The target is carboxy-S-adenosyl-L-methionine synthase from Ruthia magnifica subsp. Calyptogena magnifica.

Target sequence: MRDNIFTKENDLVNFAFDSQVANVFDDMVKRSVPAYQSMIEMISLSVKTYGQDNTNYYDLGASTGATSIALGINNPHSNNQIIALDNSPDMVKKCQQNLAGKIDNVDVICGDILDMKFENASIIVLNLTLQFIAPNNRQALINRIYKDLNTNGALIISEKIHFNDQQKQKQIAKLHLNFKRANGYSELEITNKRQSIENVLITDSKQTHFKRFNMAGFKNSICHFQCLNFVSFLAVK

Starting minibinder sequence: SPRAKYERELDELLEAFFDKQDAINNDPSFPSEEDRNAALAQARDEFREPFKKLYRQYLRDMEAAKQ

Predicted starting complex, target first:
């Protein structure tokens, strides 16, 4: 029976990654997301450009902590605290373990993104996270991020997208499927659970993402990275 | 330090959660895997209020240390 990952219509996805997924998450992402390391590097570049002294950086949906490491390891700014949030206690524990000895200025917290208030934030990241938020809650989240983000601060979003052109969508989906096969994604012991989740997640087009940024108040947003159907956006306040 | 205290107390809270998760996973009395999965989801939901209280106290402790 297919799990319903959007309970009570507007709630954040109640399905949280379990300990089995937490243990293999980094390998699973690498096998399913083309150019994942380049996405992570774009986050580091965004921190160099838009990070601010004496401010907080938020990693929303931190998972095992790859984004949090990217926020901290090459940060040229002073007096920054990283807030790494995940709703899964299993991911929180894995994140703590992975961050130990690599960065010191990080709080790993367990909570719901929709309940967050962002304090003194110059960088907010949703790395492959917005897809787990019910579509009808996405605009309200981006509105709140815009409101709470410091002037000249940046929102970075990495996402799987769809294409409105049906032929392009079919071509890219076939390429992505073959990427996963070439990287052994289907051979991972948890692939059936992950594939079931991915089949029910609703992707947005680039146009939908840009409209959402504009409606929130962002007047300067770009897609600064794309590989196949995976993109990163940078929205500056 | 407030951060060291927070991390220690978070570890304790996580260990209590993992003990509960293990008890649910090893309990043969569940009538179905659907019922077991519902109990696991409930345990995750029950973690949130204790964590919120811990994190709010940590934020207060950090603010006090600045004063």
């Amino acid at each position: 029976m297919r799990d319903n990952i959007f309970t009570k219509e507007n709630d954040l996805v109640n399905f949280a990654f379990d300990s089995q997924v937490a243990n293999v998450f980094d390998d699973m992402v690498k096998r399913s997301v083309p150019a994942y390391q380049s996405m992570i590097e774009m986050i580091s570049l965004s921190v160099k450009t838009y990070g601010q002294d004496n401010t907080n950086y938020y990693d929303l949906g931190a998972s095992t902590g790859a984004t949090s490491i990217a926020l901290g390891i090459n940060n040229p700014h002073s007096n920054n605290q990283i807030i790494a949030l995940d709703n899964s206690p299993d991911m929180v524990k894995k994140c703590q373990q992975n961050l130990a000895g690599k960065i010191d200025n990080v709080d790993v917290i367990c909570g719901d993104i929709l309940d967050m208030k962002f304090e003194n934030a110059s960088i907010i990241v949703l790395n492959l996270t917005l897809q787990f938020i019910a579509p009808n809650n996405r605009q309200a989240l981006i509105n709140r991020i815009y409101k709470d983000l410091n002037t000249n601060g940046a929102l970075i979003i990495s996402e799987k997208i769809h294409f409105n052109d049906q032929q392009k969508q079919k071509q890219i989906a076939k390429l992505h499927l073959n990427f996963k096969r070439a990287n052994g994604y289907s051979e991972l012991e948890i692939t059936n659970k992950r594939q079931s989740i991915e089949n029910v997640l609703i992707t947005d087009s680039k146009q939908t993402h840009f409209k959402r940024f504009n409606m929130a108040g962002f007047k300067n947003s770009i897609c600064h990275f794309q590989c196949l159907n995976f993109v990163s956006f940078l929205a500056v306040k | 330090s407030p951060r060291a205290k927070y991390e220690r107390e978070l570890d304790e809270l996580l260990e209590a959660f993992f003990d509960k998760q293990d008890a649910i996973n090893n309990d043969p009395s569940f009538p179905s895997e659907e019922d077991r999965n519902a109990a696991l989801a409930q345990a995750r939901d029950e973690f949130r209020e204790p964590f919120k209280k811990l994190y709010r106290q940590y934020l207060r402790d950090m603010e006090a240390a600045k004063q």

All structures and binding changes described here are computational predictions, not laboratory measurements.

## Step 1: F51H/L59K

F51H/L59K versus the starting template is a predicted tie. His51 keeps the phenylalanine's contacts with target Ile109 and Cys110 and adds a hydrogen bond to the Cys110 backbone. Lys59 pairs with target Glu119, where leucine made no lasting contact. Binder Leu14 loses target Val92, possibly offsetting these gains, and the template is unchanged.

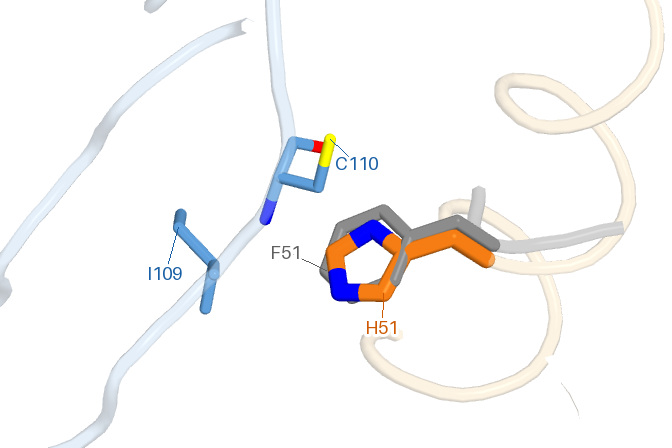
F51H beside target Ile109 and Cys110, with the old side chain gray, the new one orange and target residues blue. These views use one predicted model apiece and draw its polar contacts as dashes; some don't hold up in repeat predictions, and the text doesn't count them.

## Step 2: L40V/F51H/Y58H

With L40V/F51H/Y58H, predicted binding improves. His51 again bonds to the target's Cys110 backbone, His58 preserves the tyrosine's hydrogen bond to target Asp107, and position 40 stays out of contact. Binder Arg3 gains a bond to target Gln81, while binder Gln21 loses its bond to target Asp90. No substitution can be credited alone, and all three enter the template.

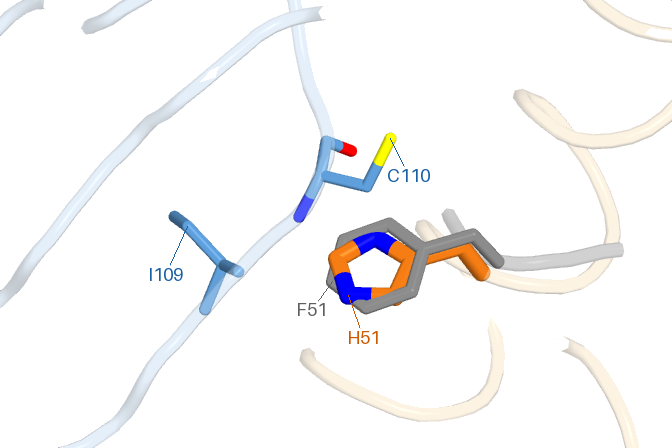
F51H with target Ile109 and Cys110.

## Step 3: L14H/F17Y

The L14H/F17Y variant's modelled engagement with the target fades sharply. Like the leucine, His14 lies against target Pro89, Val92 and Lys93, and it also bonds to the Pro89 backbone. Tyr17 keeps target Pro89 and adds a hydrogen bond to Asp90. However, the binder shifts, and its Tyr6 loses the target's Val108 backbone. A polar ring may suit the leucine's patch poorly, although Tyr17 could share responsibility. Neither is kept.

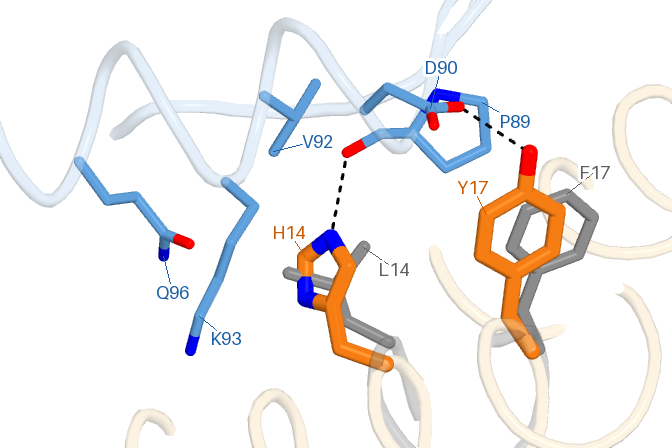
L14H/F17Y with target Pro89, Asp90, Val92, Lys93 and Gln96.

## Step 4: F18W/Q21R/Q42W

The F18W/Q21R/Q42W mutant is predicted to bind less avidly than the template. Trp18 hydrogen-bonds to target Asp90 but gives up the phenylalanine's contact with Pro89. Arg21 forms a salt bridge to the same aspartate, and Trp42 only grazes target Thr7. Binder Leu14 loses target Val92 and Lys93, suggesting that the bulkier Trp18 disturbs nearby packing. The template stands.

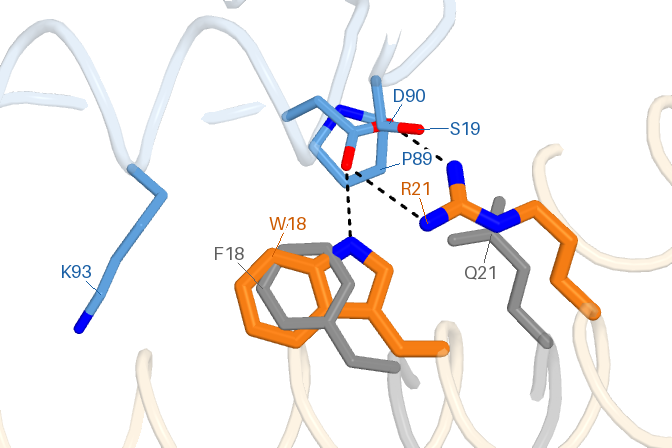
F18W/Q21R with target Ser19, Pro89, Asp90 and Lys93.

## Step 5: N37Q/R44Y

N37Q/R44Y in the binder is expected to raise affinity for the target. Arg44 rested against target Ala16 and Pro89; tyrosine retains Pro89 and hydrogen-bonds to the target's Asn87 backbone. Binder Glu15 also gains a salt bridge to target Lys93. Position 37 has no stable contact before or after, so Tyr44 is the more plausible contributor, though it is not tested alone. Both are carried forward.

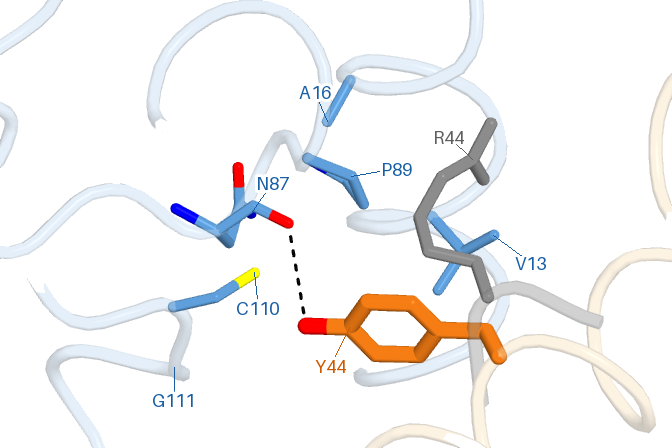
R44Y with target Val13, Ala16, Asn87, Pro89, Cys110 and Gly111.

## Step 6: L59K

Computed binding with L59K improves slightly. Lysine replaces an unengaged leucine and forms a salt bridge with target Glu119, a charge match that may explain the small gain. Binder Gln37 also bonds to target Asn14, and binder Arg48 pairs with target Asp115. Lys59 joins the template.

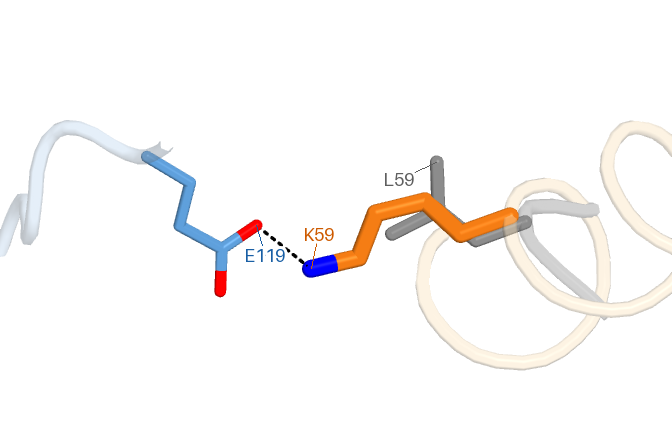
L59K with target Glu119.

## Step 7: L14D/Y55I/H58S

L14D/Y55I/H58S versus the template gives a large predicted advantage to the template, which is retained. The variant cannot be placed reliably, so its contacts are unknown. Previously, Leu14 covered target Pro89, Val92 and Lys93, Tyr55 lay against target Asp107 and Ile109, and His58 bonded to that aspartate. Charging a hydrophobic position while shortening the other side chains plausibly undermines both binder helices' hold.

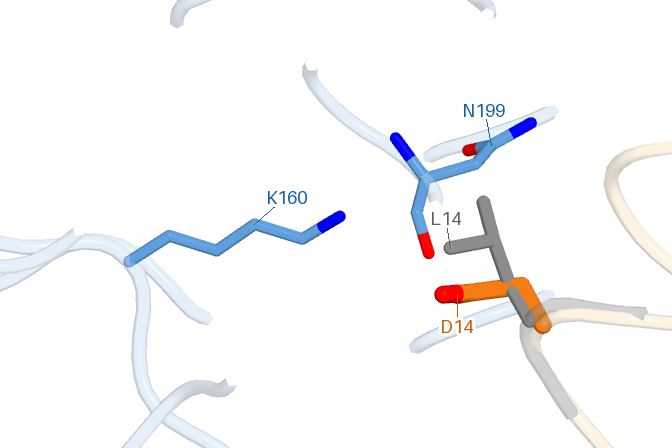
L14D with target Lys160 and Asn199, the old binder overlaid on the new pose.

## Step 8: Q37Y

With Q37Y, predicted binding weakens. Tyrosine exchanges the glutamine's hydrogen bond to target Asn14 for packing against Leu12. Binder Val40, Ala41 and Tyr44 gain contact with target Phe15, while binder Arg3 loses target Asn105. These contacts do not clearly explain the decline. Gln37 stays.

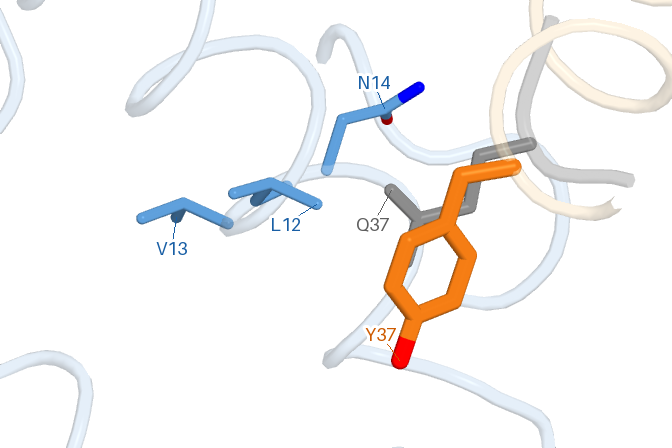
Q37Y with target Leu12, Val13 and Asn14.

## Step 9: Q37R/R48L/K59R

The Q37R/R48L/K59R variant's modelled engagement remains about steady. Arg37 loses the bond to target Asn14 and approaches the like-charged target Lys8. Leu48 gives up the salt bridge to target Asp115, whereas Arg59 preserves the one to target Glu119. Binder Arg3 also trades several contacts for a bond to the target's Ile103 backbone. Opposing effects may cancel, and the template is unchanged.

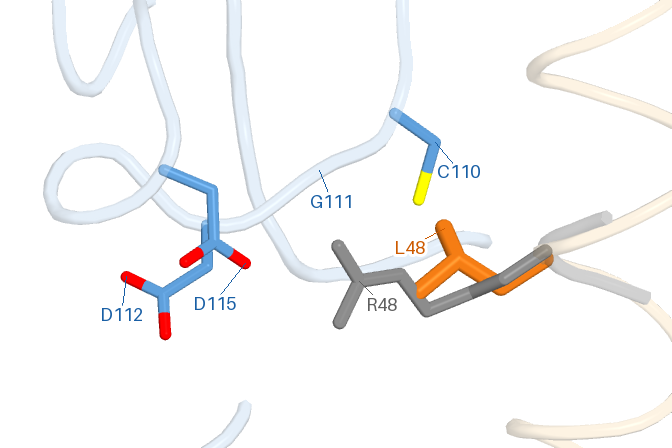
R48L with target Cys110, Gly111, Asp112 and Asp115.

## Step 10: R3N/R48Y/H51I

The R3N/R48Y/H51I mutant is predicted to bind far less avidly than the template. Arg3 engaged target Gln81, Asp104, Asn105, Val106 and Asp107, whereas the short, neutral asparagine only brushes Asp104. Ile51 loses target Ile109 and the Cys110 backbone bond. Tyr48 replaces a salt bridge with hydrogen bonds to target Asp115 and the Asp112 backbone, apparently too little compensation. None is kept.

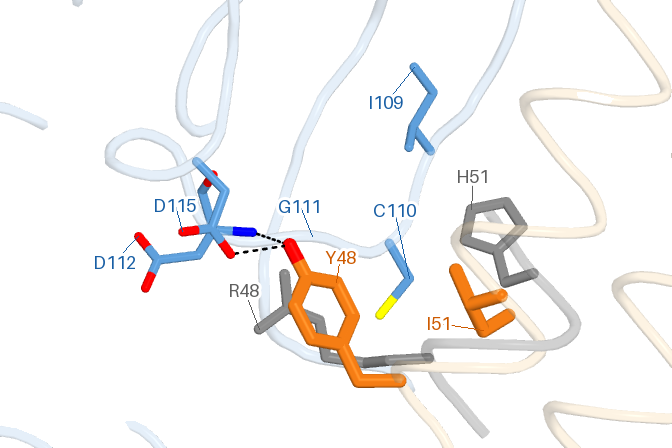
R48Y/H51I with target Ile109, Cys110, Gly111, Asp112 and Asp115.

## Step 11: Q37H

Q37H is expected to lower affinity, though with some doubt. Histidine keeps the glutamine's hydrogen bond to target Asn14 and adds packing there. Any cost may be indirect, since binder Leu14 and Glu15 both lose target Lys93. The template keeps Gln37.

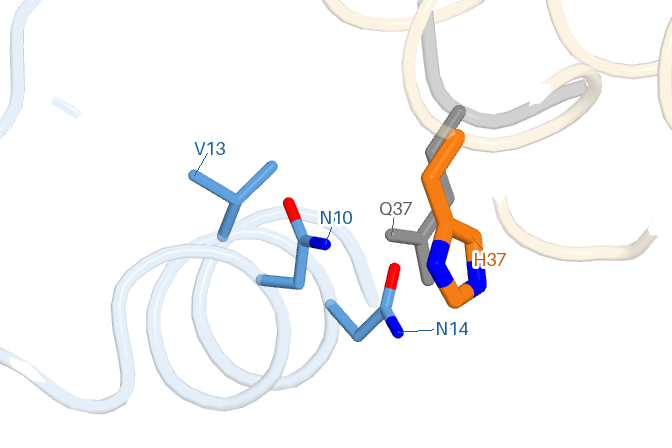
Q37H with target Asn10, Val13 and Asn14.

## Step 12: R48L

Predicted binding with R48L alone improves. Leucine gives up the salt bridge to target Asp115 and only skims Cys110 and Gly111, while binder Gln37 loses its bond to target Asn14. The contacts do not account for the gain, though a smaller, uncharged side chain may be easier to accommodate here. Leu48 enters the template; its companions in step 9 may have masked its benefit.

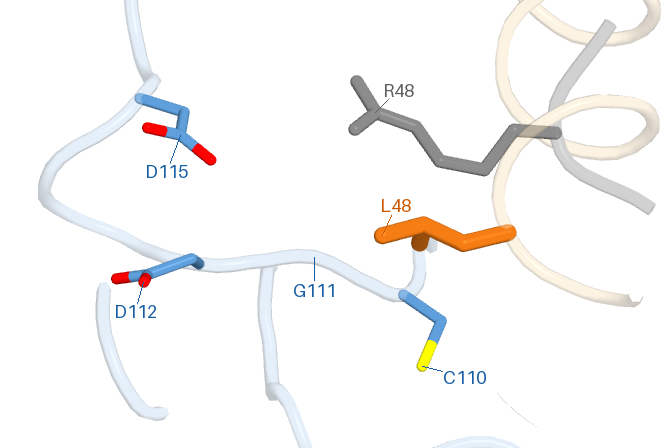
R48L beside target Cys110, Gly111, Asp112 and Asp115.

## Step 13: Q21R/D45R

Q21R/D45R versus the template gives the predicted advantage to the variant. Arg21 forms a salt bridge with target Asp90, where glutamine had no lasting partner. Position 45 stays out of contact, although its charge reversal could contribute. Both are carried forward. The same bridge appeared in step 4, suggesting that the decline there involved one or both tryptophans.

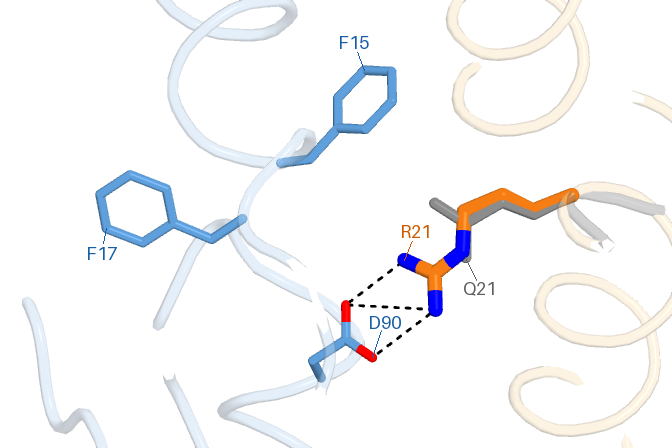
Q21R with target Phe15, Phe17 and Asp90.

## Step 14: E15D

With E15D, computed binding holds steady. The shorter aspartate preserves the salt bridge to target Lys93, so charge may matter more than reach here. The template keeps Glu15.

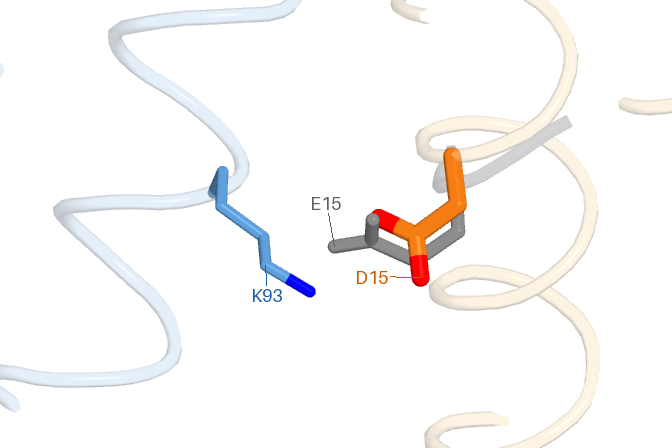
E15D with target Lys93.

## Final design and target preferences

The best design is the step 13 variant, which carries Q21R/N37Q/L40V/R44Y/D45R/R48L/F51H/Y58H/L59K and is predicted to bind far better than the start.

Final sequence: SPRAKYERELDELLEAFFDKRDAINNDPSFPSEEDRQAAVAQAYREFLEPHKKLYRQHKRDMEAAKQ

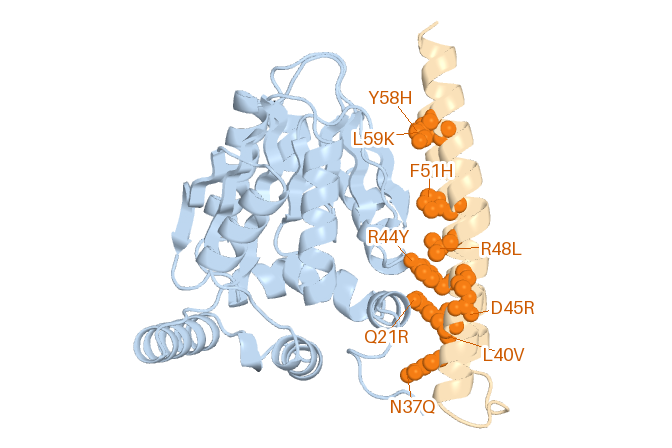
The final complex, with the target pale blue, the binder pale orange and side chains that differ from the start as orange spheres.

On the binder's first helix, the predictions favor hydrophobic Leu14, Phe17 and Phe18 around target Pro89. Complementary charges flank them: acids at 11 and 15 for target Lys93, and arginine at 21 for target Asp90. Binder Arg3 and Tyr6 supply long hydrogen-bonding side chains to the target backbone between Asp104 and Val108.

On the second helix, they favor uncharged packing around target Cys110 from binder Tyr44, Phe47, Leu48 and His51, with the tyrosine and histidine also bonding to the target backbone. Polar rings at 55 and 58 meet target Asp107, and a positive charge at 59 meets target Glu119.

The predictions argue against aromatic rings at binder position 37, most clearly tyrosine. They also disfavor polar residues at 14, tryptophan at 18, a short side chain at 3 and loss of the rings at 51, 55 and 58, although these were tested only alongside other substitutions.